The target is the UspA domain-containing protein from Catellatospora chokoriensis.

Target sequence: MRGLRWKQCEQPVTALRRAAWHGYLAVIAGLAPALRDVSTPDEQVTAEFAALGAHLHVHAGLWGEDGLRLVAVAARADAMFVAGDRTGSMVLTRALARRLFILSRSTPTRSQGGEDRPRPSGAAG

Starting binder sequence: SDEALFRSIESSFLRLGRKPSSRGIVLDAIRELIESADRKLAEVGDDEKEYFRRAKARAERTFARIERENQ

In silico complex, binder last:
Amino acid sequence: MRGLRWKQCEQPVTALRRAAWHGYLAVIAGLAPALRDVSTPDEQVTAEFAALGAHLHVHAGLWGEDGLRLVAVAARADAMFVAGDRTGSMVLTRALARRLFILSRSTPTRSQGGEDRPRPSGAAG
Amino acid sequence: SDEALFRSIESSFLRLGRKPSSRGIVLDAIRELIESADRKLAEVGDDEKEYFRRAKARAERTFARIERENQ
């Protein structure tokens, strides 16, 4: 009787992986090229950071504590860019890509992947 | 949706790929995407392989288009 009950569980896991992959794409297809090309207008780089931040914020609940860290790292990379530290901004941007790629793997969350214990009152997401 | 996201990314690559200053950078990014999609194809279950095959195929077509349009 031990069968696969896959159909109910796959939606949340697939959503988690897909959102992470989409964030990865936003970094490597948008933000990173914009940062590397010094001729990119600052407003375009800022728009890329804003789009990435929005994506991370909307989906952060899927990734738990990792989601909060991603939002914070993206904000810091943005702040470094604003401060004129393009190199530092790019280092953090590559780190974001790496973390998002890892989260998009087939088993990004084990049953106890270091996330906080479920909270009875805080299940609001 | 996935399709809308792919189109948005493809459009961005094509737009940036037309700028001489970013063309090489964009081609490098697409190459990285293709490599990443290949790594995903080696790891993911059958239920996700089609998604990454599509991502890779679109990236390959975009790469070729940028090279051709800017030769």

Nothing here is measured in a lab: every structure and every outcome is a computer prediction.

Q: What does S22K/F52G do to the starting binder?

A: It is predicted to be very harmful, and the starting design remains the parent. In the parent, S22 in helix 2 rests against target D37, and F52 in helix 3 lies on target W21. The variant cannot be placed reliably. Glycine gives up an aromatic contact and tends to weaken helices, while lysine may be too long for its site.

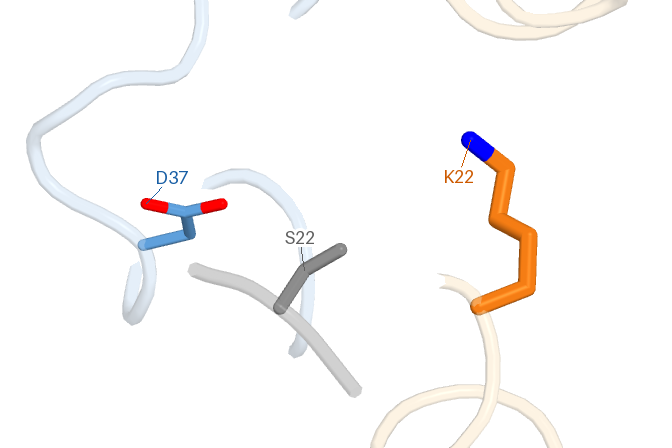
Binder S22K overlaid on the parent's pose near target D37, with the old side chain gray, the new one orange and target residues blue. Here and below, any dashes link polar atoms that lie close in one sampled model; only those that persist from model to model count as bonds in the text.

Q: How does I25W/S36F/D47H fare?

A: The prediction is strongly harmful, with no clear binding mode. On the parent's helix 2, I25 fits against target P33, R36 and D37. Binder S36 sits among target W21, Y24 and F101, hydrogen bonding to Y24. Large rings could crowd both sites. The binder's loop residue D47 has no lasting contact to lose.

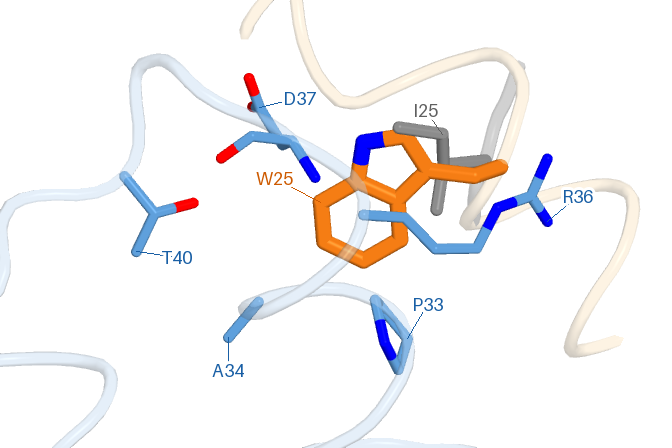
Binder I25W overlaid on the parent's pose, with target P33, R36 and D37.

Q: What about D2A/V26F?

A: This pair is predicted to be very harmful. Binder D2, early in helix 1, forms a salt bridge with target R18 and a hydrogen bond with H22, and alanine can do neither. Binder V26 has no consistent target contact, though a ring there might disturb helix packing. The variant's position is too uncertain to tell which matters.

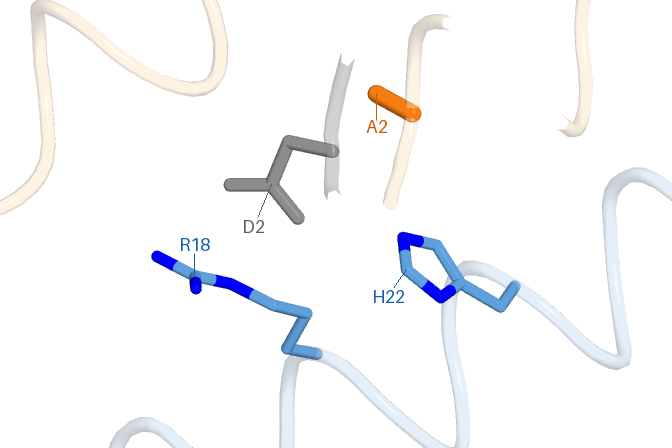
Binder D2A, with target R18 and H22.

Q: What happens with L5Y/S12V/D28R?

A: These edits are expected to do great harm, leaving no dependable pose. In the parent, L5 leans on target H22, S12 grazes A29, and D28 pairs with R36. Turning binder D28 into arginine sets a positive charge against another, one plausible cause among the three.

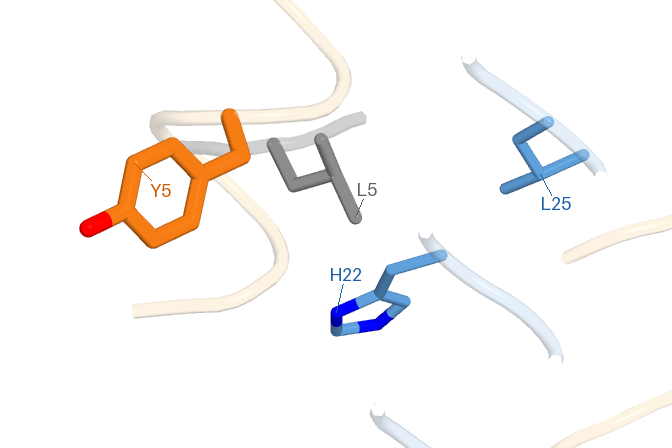
Binder L5Y overlaid on the parent's pose, with target H22 and L25.

Q: Where does D2L/K19S/S36F lead?

A: It is predicted to be severely harmful, and the complex is unresolved. The edits remove the charges behind two salt bridges, binder D2 to target R18 and the binder's loop residue K19 to target D37. Phenylalanine at 36 also lacks the hydroxyl that bonds to target Y24.

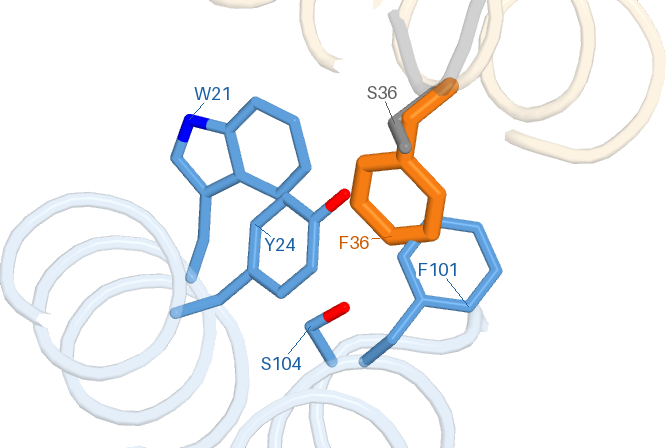
Binder S36F overlaid on the parent's pose, among target W21, Y24 and F101.

Q: What comes of L16H/S36N?

A: This step is predicted to be helpful and becomes the parent. In helix 1, L16 has no stable contact, whereas H16 packs against target P33 and A34. Binder N36 keeps the hydrogen bond to target Y24 and still touches W21 and F101, so a compact polar group seems to suit this aromatic patch. Either edit could supply the gain.

Elsewhere, binder S12 settles onto target A29 and F13 reaches I28. Binder D2 loses its bond to target H22, and E32 its salt bridge to R94. Binder K40 drops one hydrogen bond to target S104 and now lies near R17.

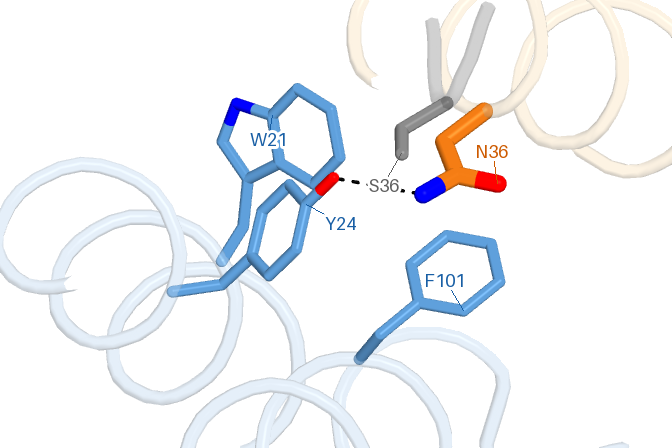
Binder S36N, with target W21, Y24 and F101.

Q: What is the effect of L33I/A37E/E48Q?

A: A very harmful one is predicted, without a trustworthy pose. The parent's L33, in helix 2, fills a hydrophobic patch of target W21, L25 and I28, while A37 just brushes W21. Isoleucine changes the shape there, and glutamate brings charge alongside. Glutamine also neutralizes the binder's loop residue E48, which pairs with target R17 and R18.

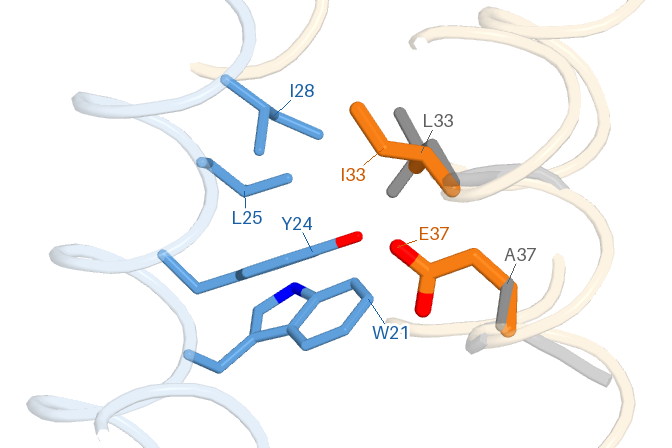
Binder L33I/A37E overlaid on the parent's pose, near target W21, L25 and I28.

Q: What does K40Q do?

A: It is predicted to be very helpful and is carried into the parent. Binder K40, in helix 2, holds a positive charge close to target R17. Q40 keeps the packing on target W21 and F101 and the hydrogen bond to the S104 backbone, and it restores a further bond to S104. The gain belongs to this edit alone, probably because a neutral amide relieves repulsion while still bonding well.

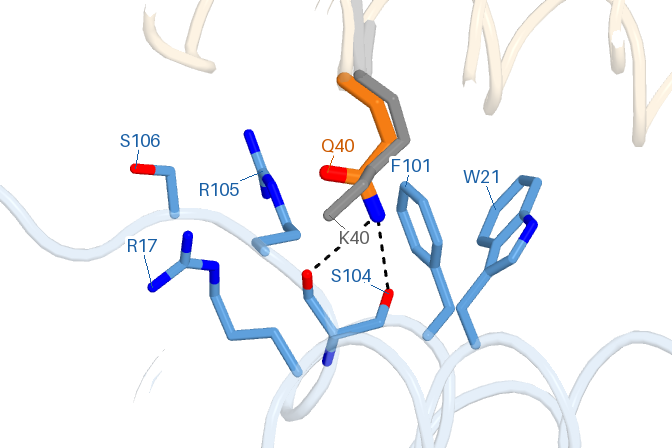
Binder K40Q, with target R17, W21, F101 and S104.

Q: How about D2Y/I25V/Y51N?

A: The trio is predicted to be highly harmful, and its placement is uncertain. Tyrosine cannot replace binder D2's salt bridge to target R18, and valine offers less surface to target P33 and R36. In helix 3, Y51 lies against target R18 and W21 and hydrogen bonds to H22, a span that asparagine is probably too short to cover.

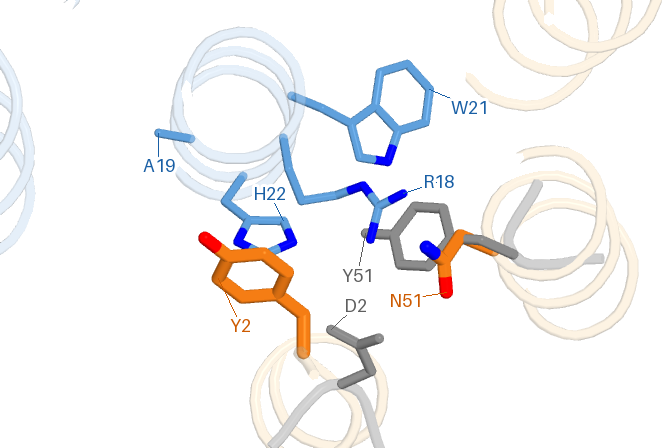
Binder D2Y/Y51N overlaid on the parent's pose, with target R18, W21 and H22.

Q: What follows from F13K/H16D/K19S?

A: Heavy harm is predicted. The parent's F13 covers target I28 and A29, H16 covers P33 and A34, and K19 pairs with D37. None of the replacements keeps a steady contact. The binder shifts, and its D2 and L5 move onto target L25. Charged side chains likely suit those nonpolar surfaces poorly.

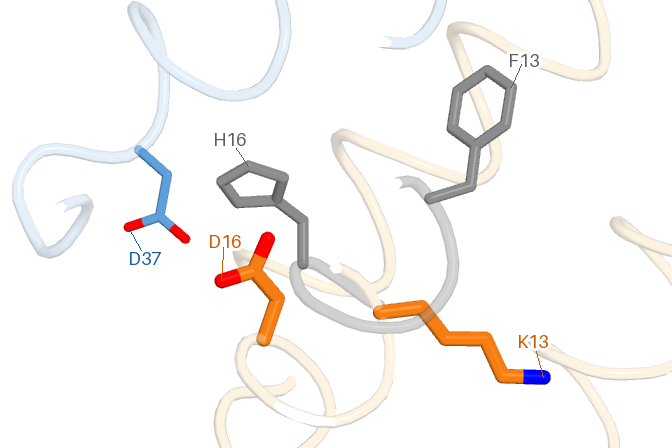
Binder H16D/F13K near target D37, with the parent overlaid on the new pose.

Q: And K19R?

A: This edit is predicted to be very harmful. Binder K19's salt bridge to target D37 gives way to hydrogen bonds from R19 to target S39, including its backbone, and the pose moves. The charge is unchanged, so lysine's reach and shape appear to matter too.

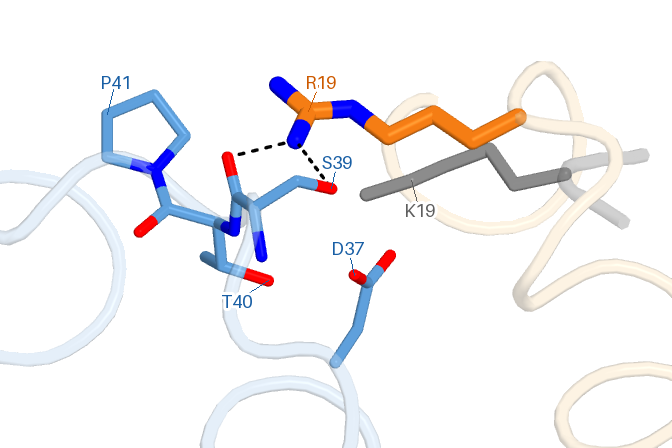
Binder K19R, with target D37, S39 and T40.

Q: How does V26Y/E32F/L33F turn out?

A: It is expected to be strongly harmful, and no convincing complex forms. In the parent, V26 touches target P33, E32 skims Y24, and L33 nestles against W21, L25 and I28. Three new rings on helix 2 may be more than this face can hold.

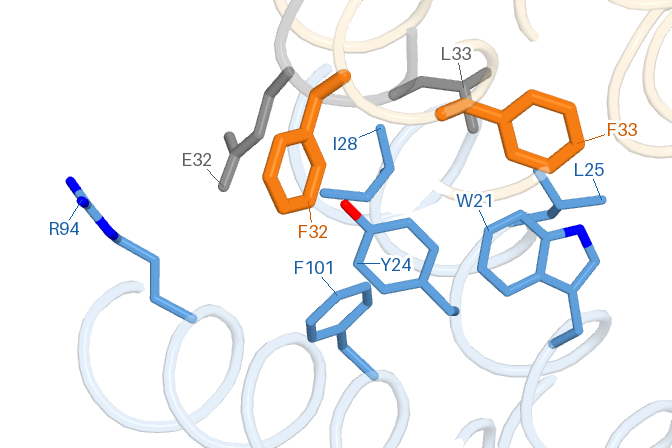
Binder L33F/E32F, with target W21, Y24, L25 and I28.

Q: What does R39Y/E48D bring?

A: The predicted result is very harmful. Like binder R39, Y39 packs on target F101, and it adds R105. Binder E48 touches target T14 and pairs with both R17 and R18, but D48 keeps only R17. The shorter acid's lost reach is a plausible cause, though the tyrosine may contribute.

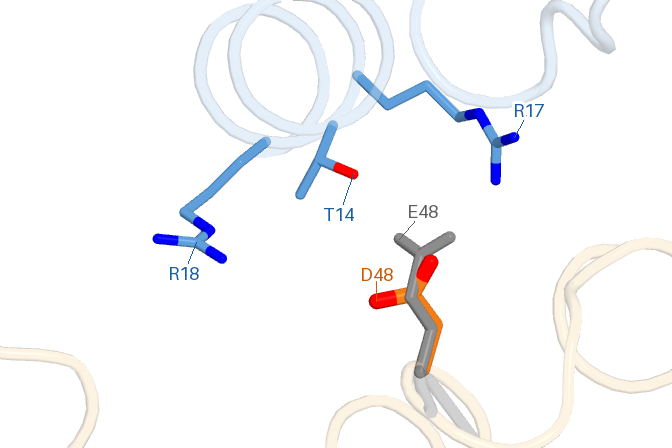
Binder E48D, with target T14, R17 and R18.

Q: What about E32Q/E43Q/Y51W?

A: This set is predicted to be greatly harmful, with no settled pose. Binder E32 hardly meets target Y24, but E43 forms a salt bridge with R105 that glutamine cannot. Tryptophan at binder position 51 is bulkier than tyrosine and lacks a hydroxyl for bonding to target H22.

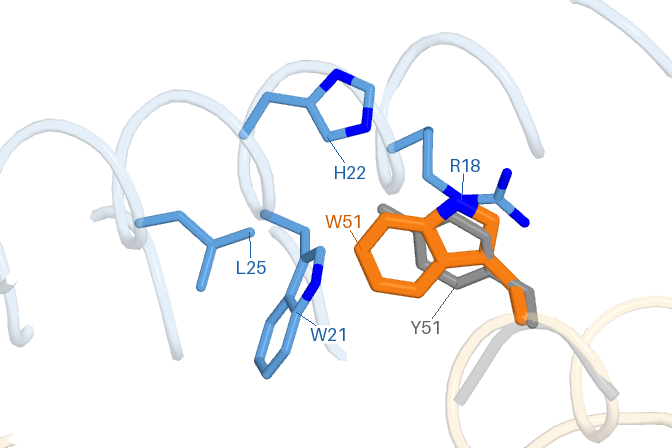
Binder Y51W overlaid on the parent's pose, with target R18, W21 and H22.

Q: How does S22D/Y51R compare with the parent?

A: It is predicted to be very harmful and cannot be positioned reliably. Both edits may create repulsion: binder D22 would sit beside target D37, and binder R51 beside target R18.

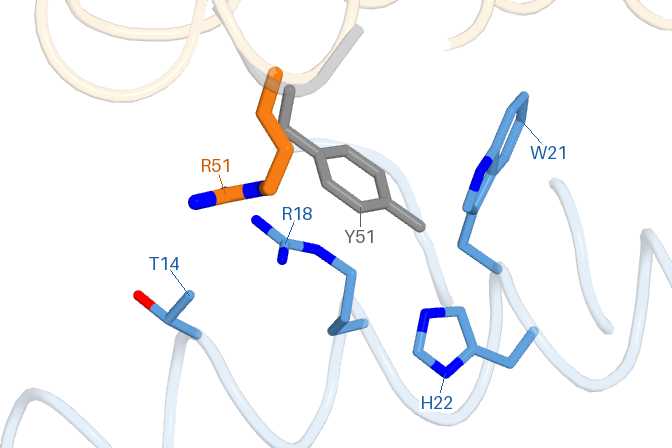
Binder Y51R overlaid on the parent's pose, with target R18, W21 and H22.

Q: What happens with F13A/S21R/L33F?

A: Severe harm is predicted, and the binding mode is unclear. Alanine strips the binder's ring from target I28 and A29. Arginine replaces S21, a small hydrogen bond partner for target D37, and phenylalanine may overfill the binder's spot on target W21, L25 and I28.

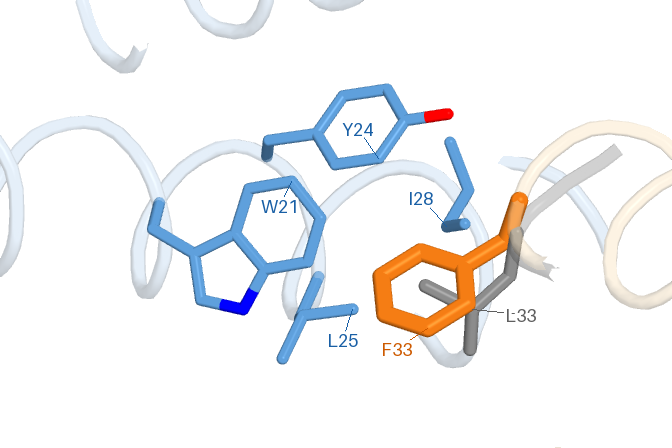
Binder L33F, with target W21, Y24, L25 and I28.

Q: What does I9V/S22G/R39I do?

A: It is predicted to be helpful and becomes the parent. Binder V9 keeps target L25 but lets go of A29. G22 makes a backbone hydrogen bond to target D37, perhaps because glycine allows a closer approach. I39 holds target F101 without arginine's charge. Binder L5 also gains target L25, S21 gains S39 and I25 regains D37, while D2 loses R18 and V26 loses P33. No single edit can be credited.

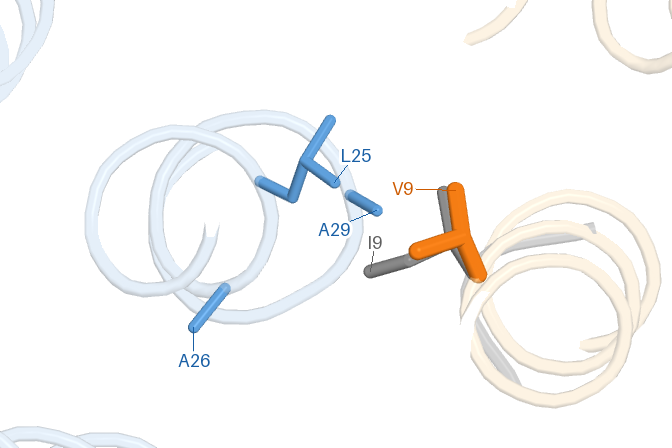
Binder I9V, with target L25 and A29.

The best design overall carries I9V/L16H/S22G/S36N/R39I/K40Q. It is predicted to be far better than the start, with a confidently modelled interface.

Final binder sequence: SDEALFRSVESSFLRHGRKPSGRGIVLDAIRELIENADIQLAEVGDDEKEYFRRAKARAERTFARIERENQ

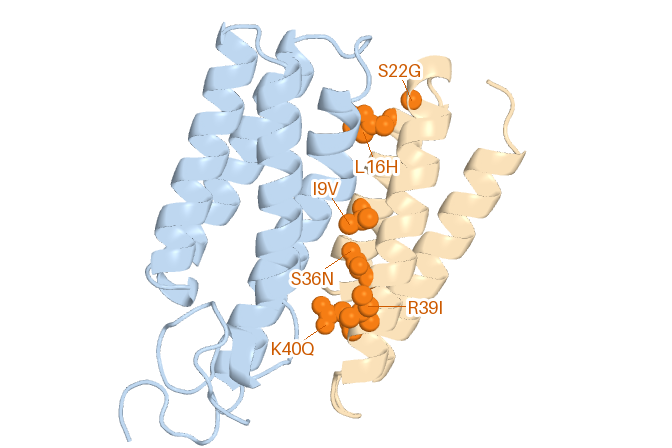
The final complex, with the target pale blue, the binder pale orange and the side chains that differ from the start as orange spheres.

For this target, the predictions favor a hydrophobic center: binder L5, V9, F13 and L33 over target L25, I28 and A29, with H16 and I25 on P33. Around target W21, Y24 and F101, they favor neutral amides at binder 36 and 40, isoleucine at 39, and the rings of Y51 and F52. At the edges, they favor lysine at 19 and small residues at 21 and 22 for target D37, and glutamates at 43 and 48 for target R105, R17 and R18.

They disfavor lysine at binder 40 and arginine at 19, the two lessons that rest on single edits. More tentatively, they argue against rings at 33 or 36, charge at 22, replacing Y51, and shortening or neutralizing the binder's E48.